Side-chain edits in an antibody Fv against indole-3-glycerol phosphate synthase

The target was indole-3-glycerol phosphate synthase (trpC) from Aeropyrum pernix: MRDSFLQKAIASAKDRTSLLEEIAGNCSPKPGRPSLSSSIREWVYRVGGAVIAEYKRCSPSAGAISTLDPVSYVQATRDASAAYSVLTEPNWFCGSIELIPYFARYKPVLAKDFIVSETQIRIAACMGASAALLIMEALTPRELQELAAAASRYGVEVLVETPDASHAVEASRLAPGSIIGVNSRDLKTLRVDYEAMLREVSKAREQLPGEVILVAESGIDSPDKALKAFKAGAQAILVGTAFMKNPQLREKILAELLQIP

The starting Fv, numbered sequentially along each chain, was: VH: EVQLVQSGAEVKKPGESLKISCKGSGYSFTDYWIEWVRQMPGKGLEWMGEIDPDTDTTKYEKNFKGQVTISADKSISTAYLQWSSLKASDTAMYYCARGTAWDSSPEYAFDIWGQGTLVTVSS VL: EIVLTQSPGTLSLSPGERATLSCRSSQSFEYDDGYTYLHWYQQKPGQAPRLLIYKVSNRFSGIPDRFSGSGSGTDFTLTISRLEPEDFAVYYCMQGYNYPLTFGGGTKVEIK

All structures and binding effects described here were predicted by computation, and none was measured in an experiment.

Heavy Thr55Tyr, in CDR-H2, ranked about level with the starting design. The threonine had only grazed target Lys188, whereas the tyrosine lay against it and formed a hydrogen bond to target Gln7. These contacts brought no clear advantage, so the starting design remained the template, the running best on which each variant was built.

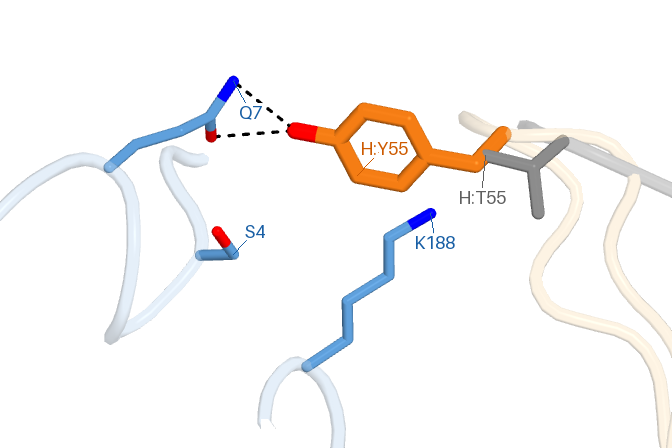
Heavy Thr55Tyr is shown with the old side chain in gray, the new one in orange, and target Ser4, Gln7 and Lys188 in blue. These views use one predicted model apiece and draw its polar contacts as dashes; a bond that most other predictions lack is treated as absent in the text.

Heavy Asp31Tyr, in CDR-H1, was strongly disfavored by the calculation. The aspartate had made only marginal contact with target Met1 and Arg2. A small acid may suit the neighborhood of that arginine better than a bulky ring, but the variant could not be placed reliably on the target, leaving the cause uncertain.

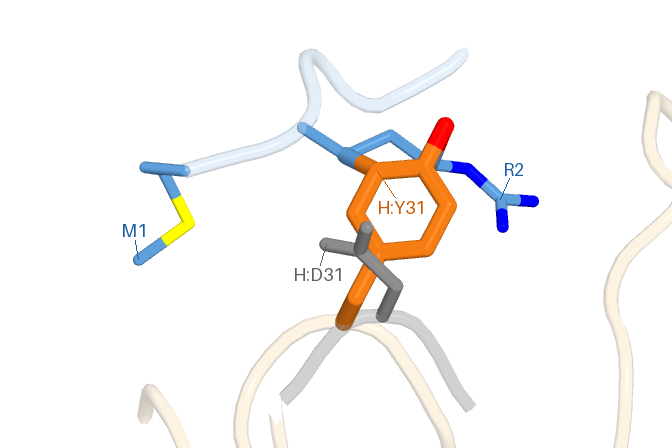
Heavy Asp31Tyr is shown with target Met1 and Arg2.

Heavy Thr55Asp outperformed the template in silico. A glancing contact with target Lys188 became a salt bridge, and nearby heavy Asp52 also paired with that lysine. Since tyrosine had rested on the same residue without benefit, complementary charge probably mattered more here than added surface. The edit was carried forward.

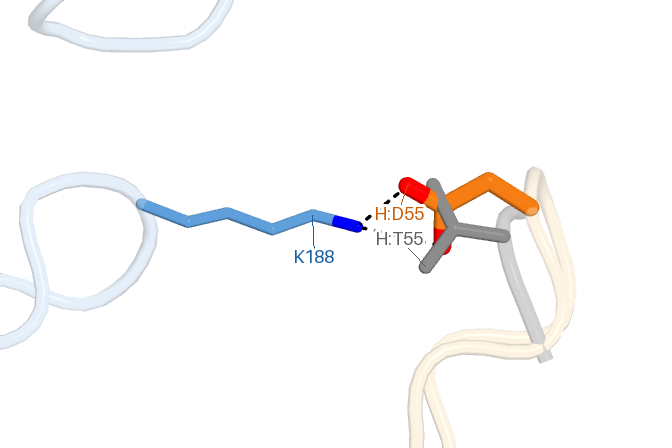
Heavy Thr55Asp is shown beside target Lys188.

For light Tyr31Val, in CDR-L1, the predicted effect was strongly negative. The tyrosine had leaned on target Asp221 while its backbone formed a hydrogen bond to target Thr241. A short, branched valine may have failed to support that arrangement, although no dependable pose was obtained to show it.

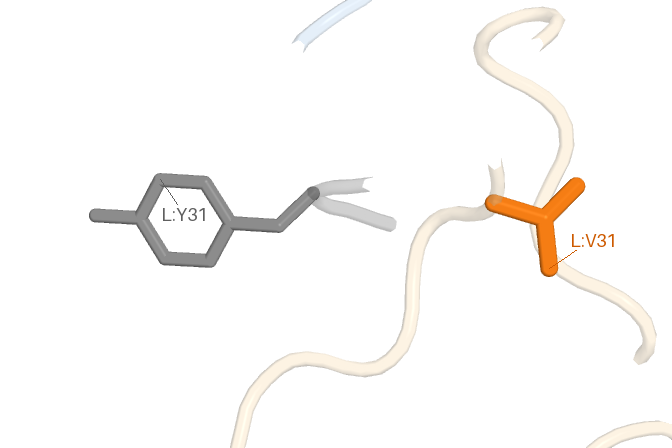
Light Tyr31Val is shown with the old binder overlaid on the new pose and no target residue near enough to draw.

Heavy Thr57Asp, in CDR-H2, left the ranking essentially unchanged and was not kept. Where threonine had scarcely reached target Lys188, aspartate formed a salt bridge to it, but also came close to the like charge of target Asp186. Attraction and repulsion may have roughly cancelled.

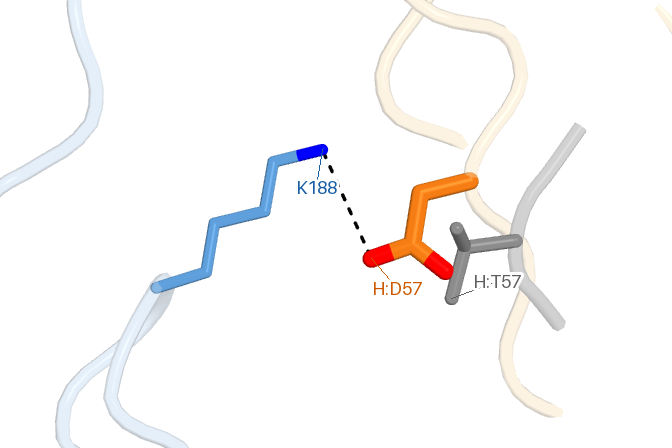
Heavy Thr57Asp is shown with target Lys188.

Light Tyr35Val + Leu101Tyr ranked worse than the template. In CDR-L1, valine preserved the contact with target Ala62 but gave up that with target Ser61. In CDR-L3, the new tyrosine lay against target Arg191, as leucine had, and added a hydrogen bond. Elsewhere, the salt bridge from heavy Asp52 to target Lys188 disappeared. The setback could not be assigned to either edit alone.

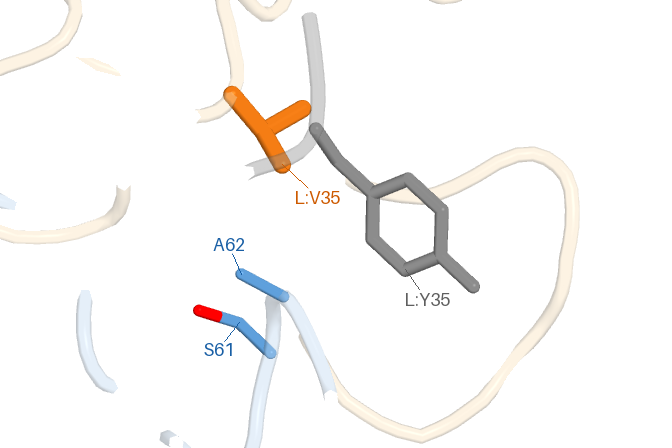
Light Tyr35Val is shown with target Ser61 and Ala62.

Heavy Thr57Tyr + Ala101Tyr was far superior by the score. Both original residues had made little contact. Heavy Tyr57 now spanned target Asp186 and Lys188 and formed a hydrogen bond to the aspartate, while heavy Tyr101, in CDR-H3, settled against target Arg2. Tyrosine offers a broad face and a hydroxyl without a charge, which plausibly suits a patch holding both an acid and a base. The two contributions were not separated, and both edits entered the template.

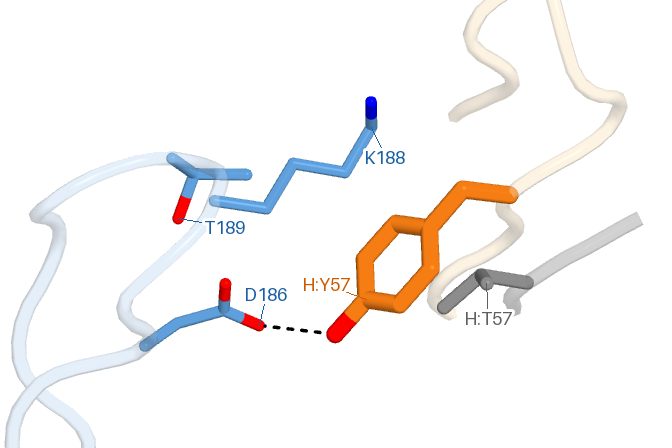
Heavy Thr57Tyr is shown among target Asp186, Lys188 and Thr189.

The predicted effect of light Tyr31Thr + Asn98Phe was about neutral, and the template stood. In CDR-L3, phenylalanine made fuller contact with target Val192 than asparagine had, while light Tyr37 lost a hydrogen bond to target Ser61. Light Tyr31 only brushed target Thr241 in this template, and threonine did much the same. That loose engagement may explain why replacement was tolerated here, unlike the earlier valine, though compensation by the phenylalanine was also possible.

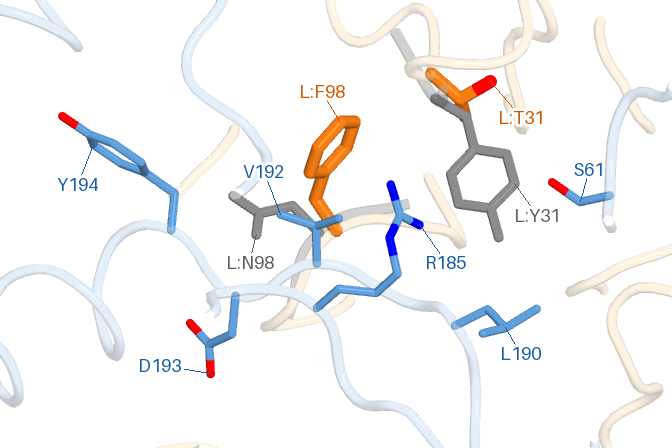
Light Tyr31Thr + Asn98Phe is shown with target Ser61, Arg185, Leu190, Val192, Asp193 and Tyr194.

Heavy Tyr101Asp + light Asn98Ile performed on a par with the template in silico and was not retained. The aspartate stayed against target Arg2 and added a salt bridge, suggesting that either an acid or a ring could partner this arginine. Isoleucine increased contact with target Val192, but a hydrophobic residue there again brought no evident gain.

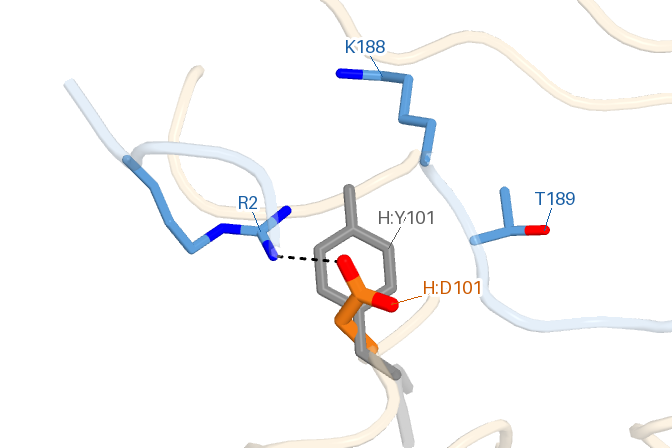
Heavy Tyr101Asp is shown with target Arg2, Lys188 and Thr189.

Heavy Tyr101Ala + light Leu101Arg ranked far worse and yielded no trustworthy pose. The first edit removed the ring that had rested on target Arg2, and the second put a positive charge where leucine had met target Arg191. Because earlier templates had accommodated the alanine, repulsion or crowding between light Arg101 and target Arg191 seemed the likelier cause, though it was not isolated.

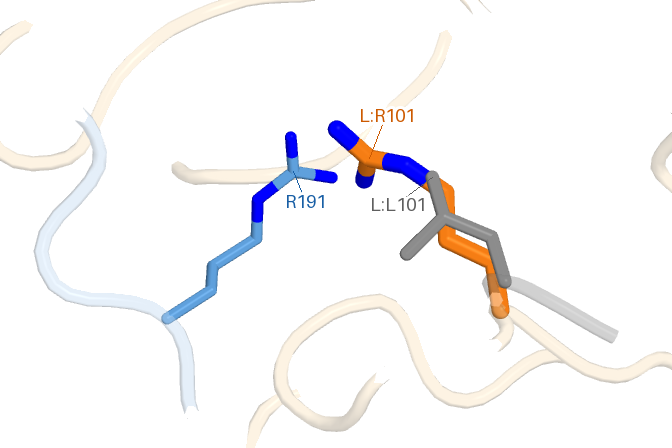
Light Leu101Arg is shown with target Arg191.

Light Asp33Glu + Asn98His was strongly favored by the calculation and became the template. In CDR-L1, the aspartate had sat against target Ser61 and Ala62. Glutamate, one methylene longer, instead formed salt bridges to target Lys56 and Arg185 and a hydrogen bond to target Thr241. Its neighbors changed partners too: light Asp32 lost its bridge to target Arg185, and light Tyr31 engaged target Asp221, Lys245 and Asn246. Histidine, like asparagine, hardly touched target Val192. The contacts therefore pointed to the reach of the glutamate, although neither edit was tested alone.

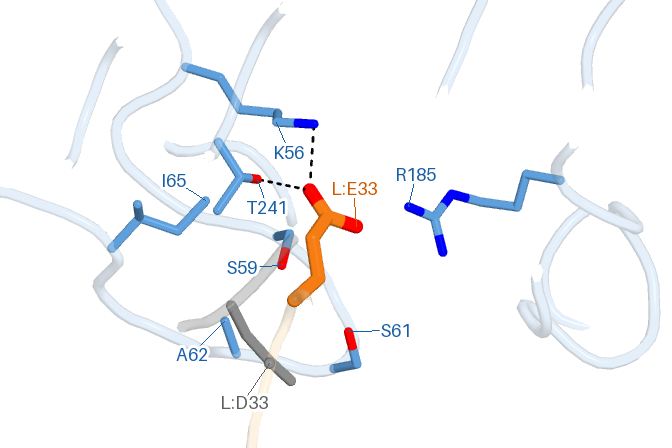
Light Asp33Glu is shown with target Lys56, Ser59, Ser61, Ala62, Ile65, Arg185 and Thr241.

Light Tyr31Ser underperformed in silico. The tyrosine had been seated among target Asp221, Ala242, Lys245 and Asn246, with a hydrogen bond to the asparagine, whereas serine held no lasting contact. Both salt bridges of light Glu33 were also lost, suggesting that the ring helped position the rest of the loop.

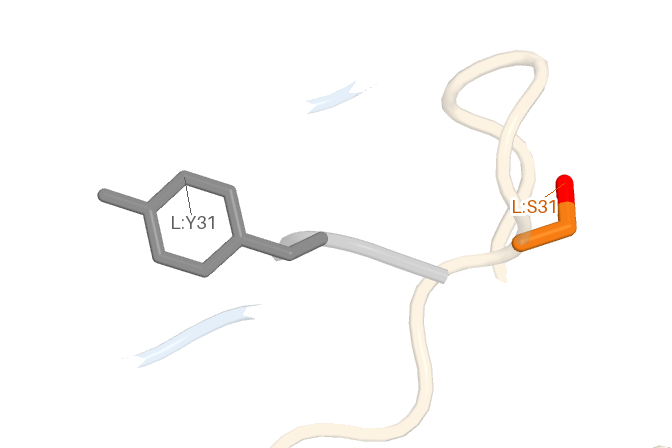
Light Tyr31Ser is shown with the old binder superimposed on the new pose and no target residue within drawing range.

Light Glu33Gln + His98Ile proved far inferior by the score. Glutamine, similar in size to glutamate but uncharged, lost the links to target Lys56, Arg185 and Thr241 and made a main-chain hydrogen bond with target Ile65 instead. Isoleucine lay against target Val192, as it had in an earlier variant that ranked level, so the missing charge was the more probable cause.

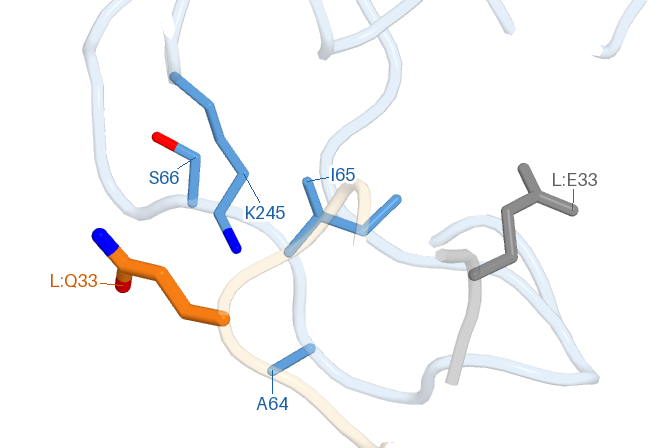
Light Glu33Gln is shown with target Ala64, Ile65, Ser66 and Lys245, the old binder overlaid on the new pose.

With light Gly34Met + Leu101Tyr, the predicted effect was sharply negative. The CDR-L1 glycine had skimmed target Ser61 and Ala62, whereas methionine pressed against target Ala62 and Ala64. Tyrosine again added a hydrogen bond to target Arg191, but heavy Trp33, Tyr57 and Trp102 lost their packing against target Lys188, Asp186 and Ser61, respectively. Extra bulk at either edited site may have shifted the wider interface.

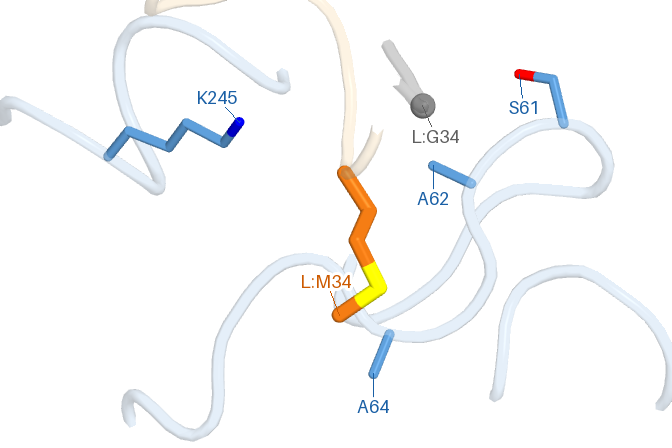
Light Gly34Met is shown with target Ser61, Ala62, Ala64 and Lys245.

The best design overall carried heavy Thr55Asp + Thr57Tyr + Ala101Tyr and light Asp33Glu + Asn98His. It ranked far better than the start, and its interface was predicted with confidence.

Its sequence was: VH: EVQLVQSGAEVKKPGESLKISCKGSGYSFTDYWIEWVRQMPGKGLEWMGEIDPDDDYTKYEKNFKGQVTISADKSISTAYLQWSSLKASDTAMYYCARGTYWDSSPEYAFDIWGQGTLVTVSS VL: EIVLTQSPGTLSLSPGERATLSCRSSQSFEYDEGYTYLHWYQQKPGQAPRLLIYKVSNRFSGIPDRFSGSGSGTDFTLTISRLEPEDFAVYYCMQGYHYPLTFGGGTKVEIK

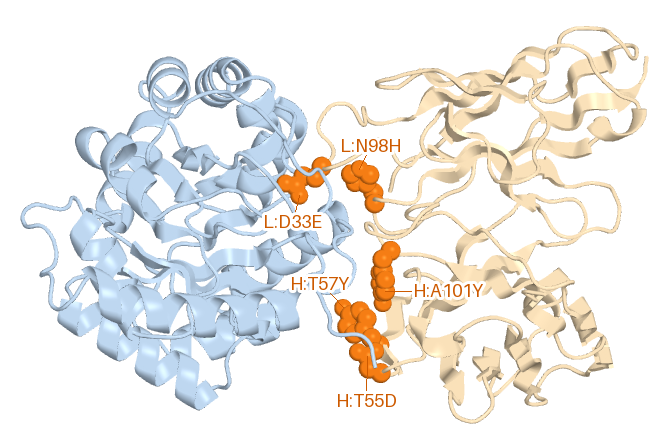
The whole final complex is shown with the target in pale blue, the binder in pale orange, and side chains that differ from the start as orange spheres.

Taken together, the predictions favored acids placed within reach of the target's basic residues: aspartate at heavy 55 for target Lys188, and glutamate at light 33 for target Lys56 and Arg185. They favored tyrosine at heavy 57, across target Asp186 and Lys188, and at light 31, near target Lys245 and Asn246. Heavy 101 accepted tyrosine or aspartate beside target Arg2, and light 98 appeared permissive. Support for the preferred residues at heavy 57, heavy 101 and light 33 came only from paired edits.

The modelled interface also rested on the target loop from Thr189 to Asp193, where heavy Glu50 paired with target Arg191, and heavy Trp33, Trp102 and Tyr108 and light Tyr97, Tyr99 and Leu101 supplied packing. Of these, only the leucine was varied, and every variant replacing it with tyrosine or arginine ranked lower, always alongside another edit. The predictions also argued against tyrosine at heavy 31, against shrinking a well-seated light Tyr31 and, less directly, against neutralizing light Glu33 or enlarging light Gly34. An added local contact was often no advantage when established contacts elsewhere were lost.